The target was a bacterial thiamine-binding protein domain-containing protein, possibly represented by just one domain.

Target sequence: MLAFFSVAPSDHWEHMSLYVAKSLEIIQLSGLSYQLGPMGTTVEGEPEAVFELIKKVHIHMRQYSKRISTMVKVDDDVTRPSGRLQGKVASVKEKLGKS

Starting nanobody, numbered sequentially along the chain: EVQLQASGGGLVQAGGSLRLSCAASGRTSSIKVMAWFRQAPGKEREFVTAIYLKYDMTSYTDSVKGRFTISRDNAKNTVYLEMNSLKPEDTAVYYCATALEIHPLRRYIPSVYDYWGQGTQVTVSS

All structures and binding outcomes here were computed, not measured.

The first step made the substitutions R106P and Y108F in the binder's CDR3. The starting design had no reliable pose, so neither old residue had identifiable partners. The pair was predicted to impair binding and was dropped. The variant had no reliable pose either, leaving no contacts to explain the result.

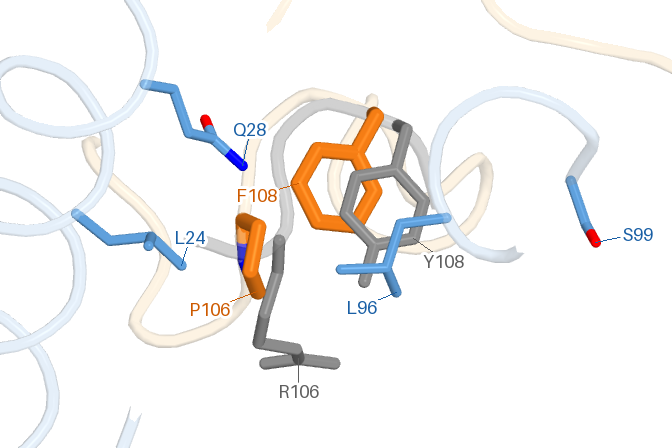
Overlay of R106P and Y108F near target Leu24, Gln28, Leu96 and Ser99, with old side chains gray, new ones orange and target residues blue. These views use one predicted model apiece and draw its polar contacts as dashes; the text counts only contacts that most of the models share.

L53P altered a CDR2 leucine whose contacts were likewise unknown. It was predicted to strengthen binding, and the variant became the working design. A defined pose emerged, although Pro53 itself made no consistent contact with the target. Proline restricts the backbone, so it may have held the loop in a shape that presented its neighbors to the target's helices.

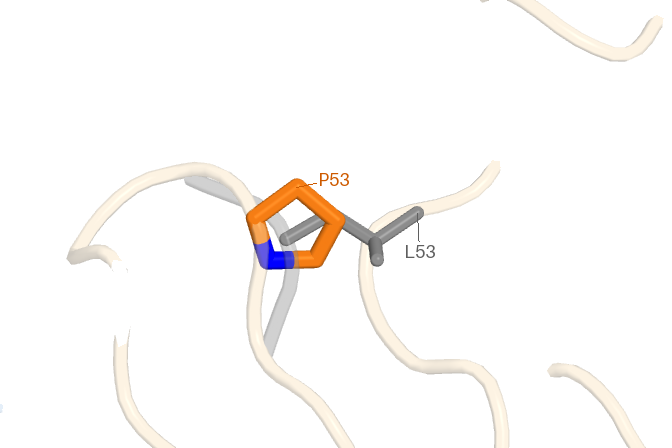
Close-up of L53P, with no target residue near enough to be drawn.

The next step combined K54P, Y55F and D56N in CDR2 with I102R in CDR3. Binder Lys54 had rested against target His60, and Ile102 against Leu29. Tyr55 had hydrogen-bonded to target Glu25 and packed against Glu25, Ile26, Leu29 and His60, while both it and binder Asp56 formed backbone hydrogen bonds with target Lys56. The set was expected to reduce affinity sharply, and no dependable pose remained. Losing the tyrosine hydroxyl or placing a charge beside Leu29 could have contributed, but the effects could not be separated.

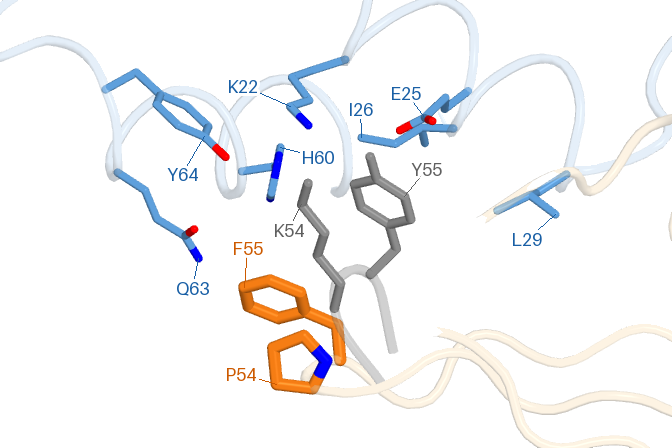
Overlay of Y55F and K54P, with target residues including Glu25, Ile26, Leu29 and His60.

Y52F and Y55A in CDR2 were then tried with P104S and L105K in CDR3. Besides Tyr55, this replaced Tyr52, which lay against target Leu29; Pro104, which touched Glu25, Gln28 and Leu29; and Leu105, which touched Gln28. Binding was predicted to weaken greatly, and the variant could not be placed with confidence. Together, the substitutions probably removed too much of the nonpolar surface covering this helix.

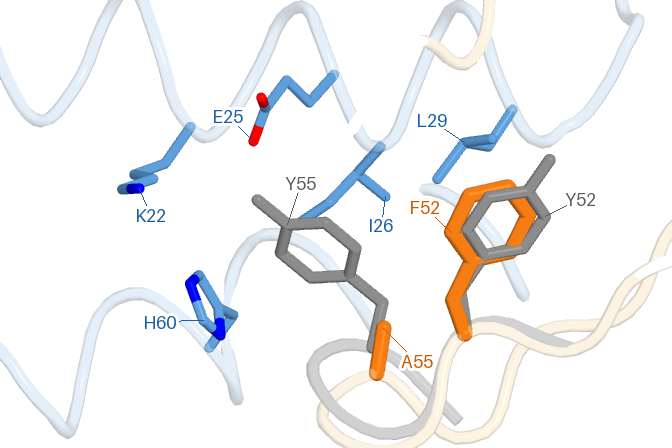
Overlay of Y55A and Y52F near target Lys22, Glu25, Ile26, Leu29 and His60.

Y55F and D56F changed the CDR2 residues that hydrogen-bonded to target Glu25 and Lys56. This step was computed to be highly unfavorable and gave no clear pose. Phenylalanine can neither donate a side-chain hydrogen bond to a glutamate nor complement a lysine's charge as aspartate does, so either substitution may have been costly.

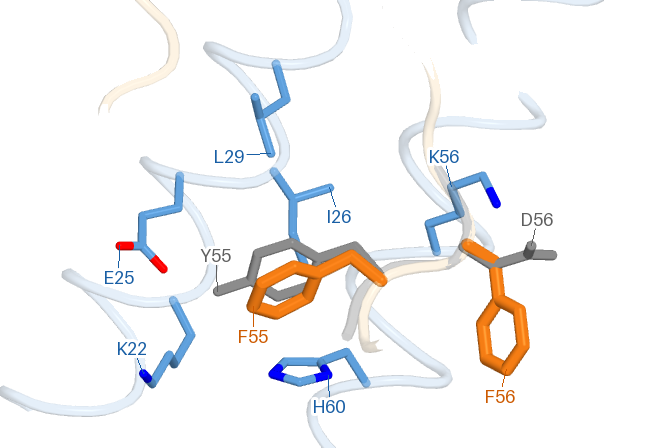
Overlay of Y55F and D56F, with target residues including Glu25, Leu29 and Lys56.

Y52F returned alongside K54Q, at the binder positions touching target Leu29 and His60, respectively. The pair was predicted to diminish binding severely, and the pose became uncertain. Both substitutions largely preserved size while removing a hydroxyl or a charge, which suggested that shape alone was not enough at one or both sites.

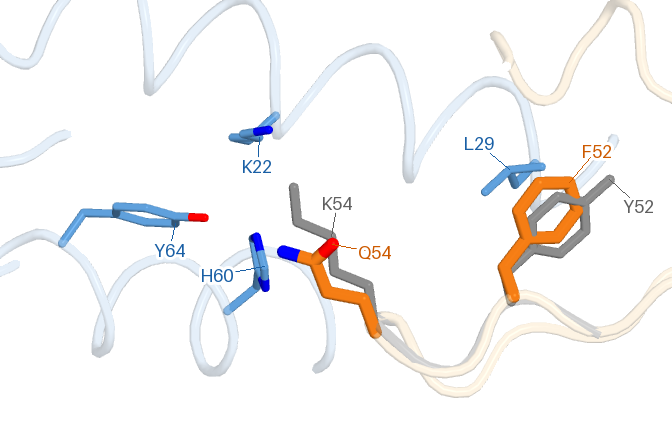
Overlay of K54Q and Y52F near target Lys22, Leu29, His60 and Tyr64.

K54T and L105Y replaced the lysine beside target His60 and the leucine beside target Gln28. A large drop in affinity was predicted, with no trustworthy pose. The short, branched threonine may have failed to reach His60, or the larger tyrosine may have fitted poorly against Gln28.

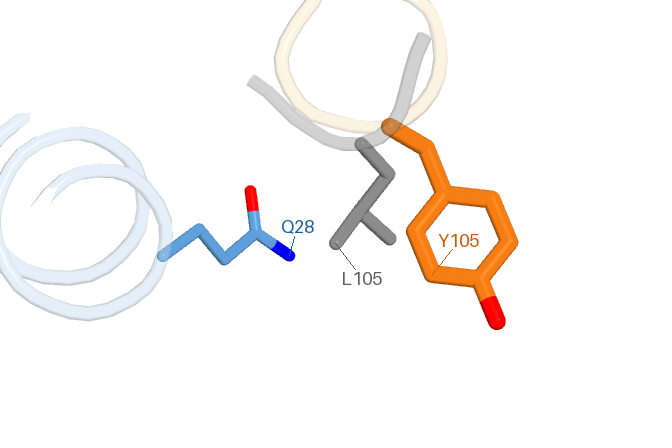
Overlay of L105Y beside target Gln28.

K54S changed only the binder lysine that packed against target His60. It was predicted to impair binding greatly, so the working design still differed from the start by L53P alone. The modelled pose was no longer reliable. This single substitution showed that position 54 mattered, plausibly because serine lacks the length to lie against the histidine ring.

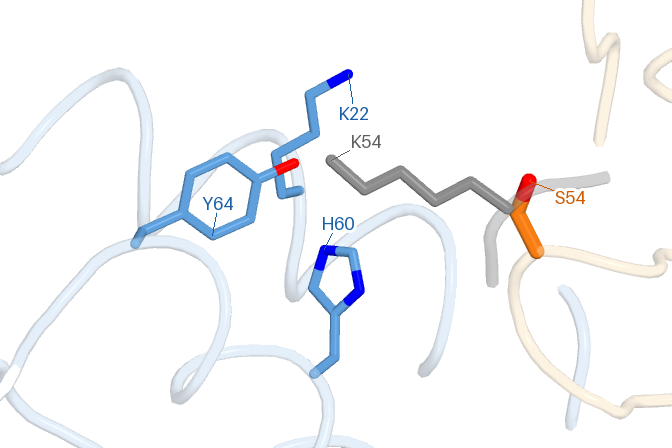
Close-up of K54S near target Lys22, His60 and Tyr64.

K54E replaced the same lysine, together with E101R at a CDR3 position that had no lasting target contact. This step was expected to enhance affinity, and both substitutions entered the working design. Glu54 kept the packing against target His60 and formed a salt bridge with Lys22, which binder Tyr55 now touched as well. Arg101 made no consistent contact. Exchanging a positive charge for a negative one near a target lysine was a likely source of the gain, although an indirect contribution from Arg101 could not be excluded.

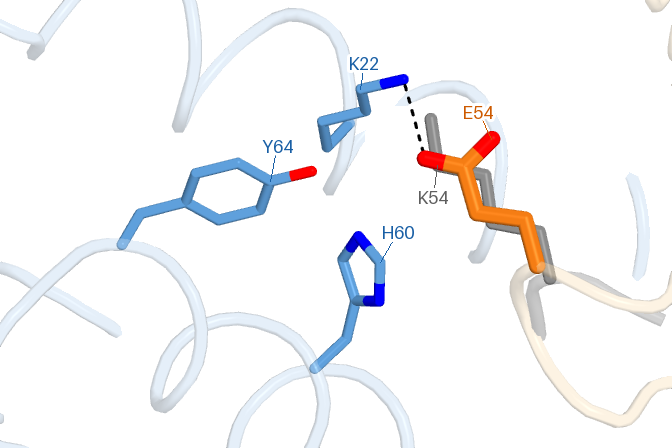
Close-up of K54E near target Lys22, His60 and Tyr64.

Y55F was next paired with I102V. Binder Tyr55 had been packing against target Lys22, Glu25, Ile26, Leu29 and His60 and hydrogen-bonding to Glu25, while Ile102 touched Leu29. The pair was predicted to weaken binding substantially. Phe55 retained all the tyrosine's packing partners but lost the hydrogen bond, and Val102 touched Glu25 instead of Leu29. This pointed to the hydroxyl as important, though the valine may have shared responsibility.

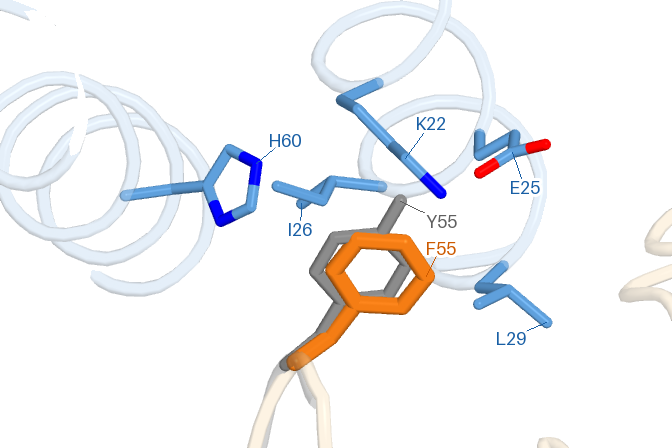
Close-up of Y55F among target Lys22, Glu25, Ile26, Leu29 and His60.

Y55D altered that same tyrosine, with its broad packing and its bond to target Glu25, on its own. The substitution was computed to be strongly unfavorable and left no credible pose. Aspartate probably failed in two ways, offering little surface to Ile26 and Leu29 and bringing a negative charge toward Glu25.

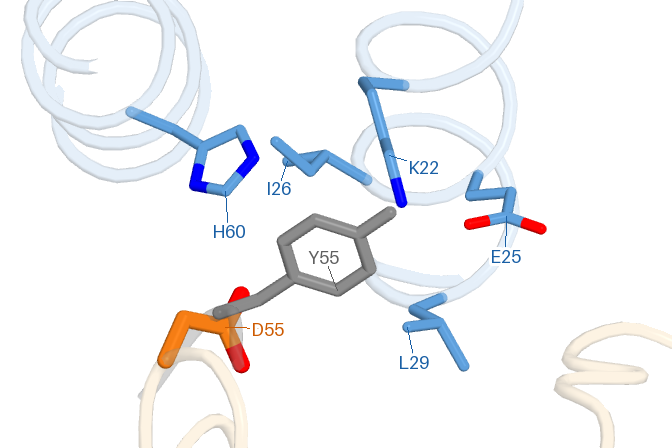
Overlay of Y55D among target Lys22, Glu25, Ile26, Leu29 and His60.

Another step joined Y52H, E54G, P104R and L105V. Binder Tyr52 had touched target Leu29, Glu54 had engaged Lys22 and His60, Pro104 had lain against Glu25, Gln28 and Leu29, and Leu105 had met Gln28. The combination was expected to reduce affinity steeply, and its pose was unresolved. Glycine could supply neither the salt bridge nor the side-chain packing of Glu54, but the other substitutions may also have disturbed the fit.

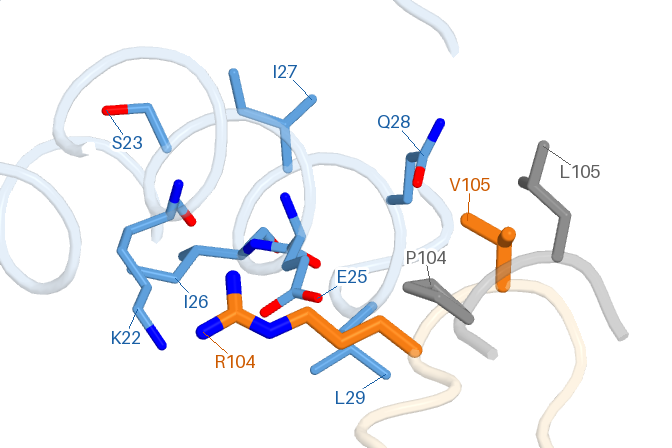
Overlay of P104R and L105V, with target residues including Glu25, Gln28 and Leu29.

Y55W and D56S were combined with I102V and R107Y. These replaced the tyrosine bonded to target Glu25, the aspartate bonded to target Lys56, the isoleucine on Leu29 and a CDR3 arginine that only grazed Gln28, Leu29 and Gly31. Binding was predicted to diminish markedly, and no convincing pose was found. Tryptophan is bulkier than tyrosine and holds its hydrogen-bond donor elsewhere, a possible mismatch that this mixed step could not isolate.

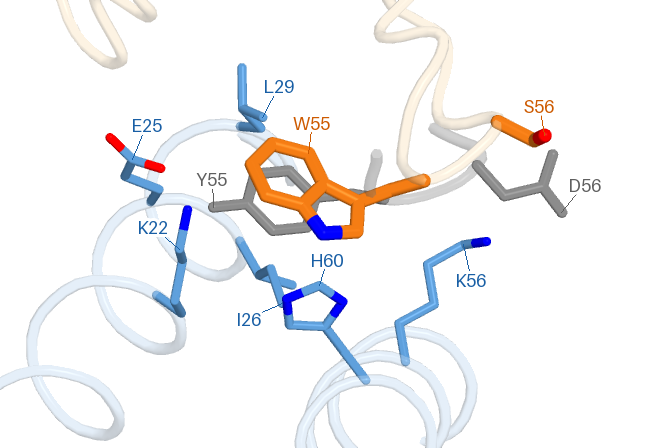
Overlay of Y55W and D56S, with target residues including Glu25, Leu29, Lys56 and His60.

Y52H was then tried with H103F. Binder Tyr52 had packed against target Leu29, whereas His103 in CDR3 had no regular partner. Predicted binding was essentially unchanged, and the working design was retained. His52 still met Leu29, and Phe103 made no consistent contact. Binder Ile102 shifted from Leu29 to Glu25, while Arg107 settled against Leu29. Another polar ring could apparently stand in at position 52, at least in this pairing.

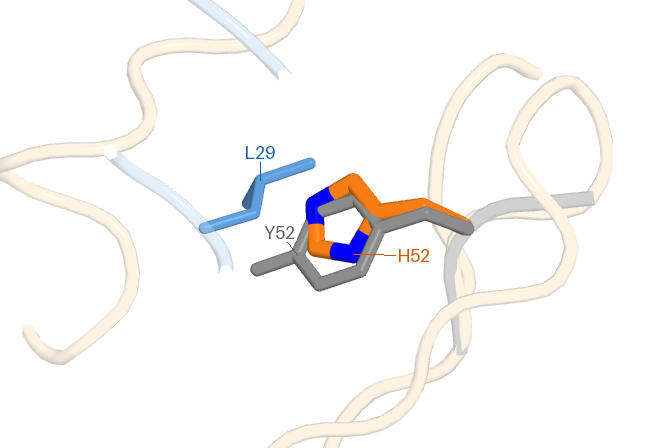
Overlay of Y52H beside target Leu29.

Y52D and P104R replaced two binder rings that touched target Leu29, the proline also contacting Glu25 and Gln28. The step was predicted to impair binding heavily, and the variant lacked a well-defined pose. Charged groups were probably poor neighbors for the leucine, and removing the proline may also have loosened CDR3.

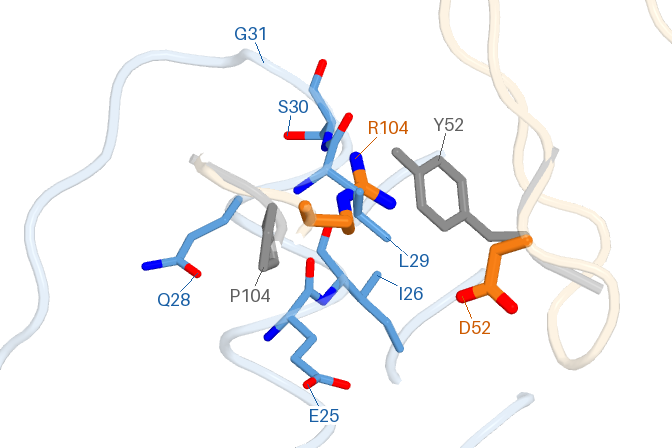
Overlay of P104R and Y52D, with target residues including Glu25, Gln28 and Leu29.

M34W in CDR1 was introduced with H103F, Y108F and I109E in CDR3. None of the old residues had made persistent contact with the target. The set was predicted to boost binding, and all of it passed into the working design. The new residues formed no persistent contacts either, and binder Ile102 lost its packing against target Leu29. The contacts therefore did not explain the gain. A change in loop shape or support was possible, but no single substitution could be credited.

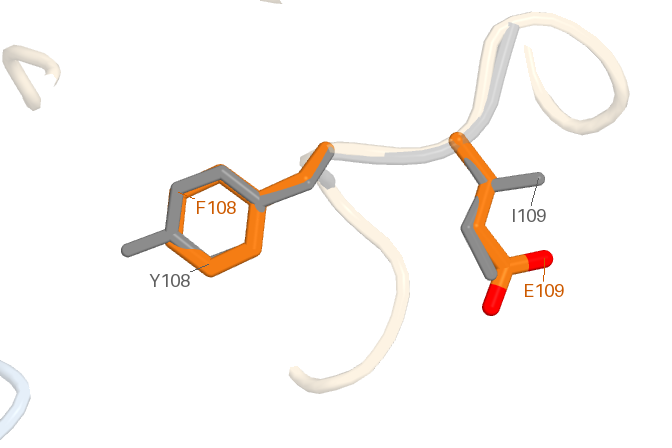
Close-up of Y108F and I109E, with no target residue near enough to be drawn.

Y55H changed only the binder tyrosine that bonded to target Glu25 and packed against Lys22, Glu25, Ile26, Leu29 and His60. It was predicted to weaken binding greatly and was not kept. His55 preserved the hydrogen bond and the packing against Ile26 and Leu29, but no longer packed against Lys22, Glu25 or His60. Read alongside the phenylalanine variants, this suggested that the site needed both a well-placed donor and the full reach of the tyrosine ring.

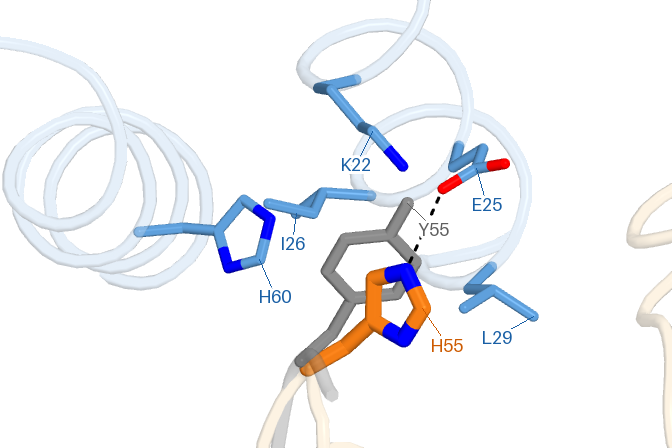
Close-up of Y55H among target Lys22, Glu25, Ile26, Leu29 and His60.

The best design thus carried M34W, L53P, K54E, E101R, H103F, Y108F and I109E. It was predicted to bind far better than the starting nanobody, with moderate confidence in the modelled interface.

Final sequence: EVQLQASGGGLVQAGGSLRLSCAASGRTSSIKVWAWFRQAPGKEREFVTAIYPEYDMTSYTDSVKGRFTISRDNAKNTVYLEMNSLKPEDTAVYYCATALRIFPLRRFEPSVYDYWGQGTQVTVSS

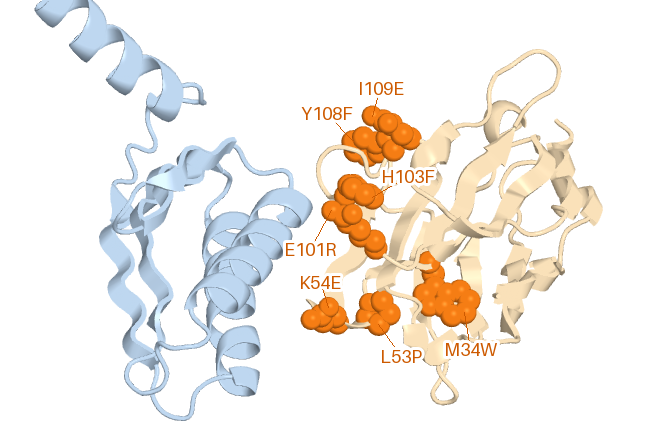
The final complex, with the target pale blue, the binder pale orange and side chains that differ from the start shown as orange spheres.

Overall, the predictions favored a binder that covered the target's helical surface around Ile26 and Leu29 and complemented the charged residues bordering it. CDR2 carried most of this interface. Position 55 called for tyrosine, combining broad packing with a hydrogen bond to target Glu25. Position 54 suited a long, acidic side chain that reached Lys22 and His60. Binder Asp56 formed a salt bridge and a backbone hydrogen bond with target Lys56, and binder Met57, never varied, laid a flexible nonpolar chain against Ile26, Leu29, Ser30 and Lys56. A polar ring, tyrosine or histidine, served at position 52 against Leu29, and proline was favored at 53, probably for loop shape. From CDR3, the nonpolar Ile102, Pro104 and Leu105 together covered target Glu25, Gln28 and Leu29.

The predictions argued against replacing Tyr55, even with another aromatic residue, and against short side chains at 54. Removing the charge at 56 or placing charges at 52, 102 or 104 beside target Leu29 also appeared unfavorable, although that evidence came only from combined substitutions. Positions without direct target contact remained worth varying, since they featured in every predicted gain.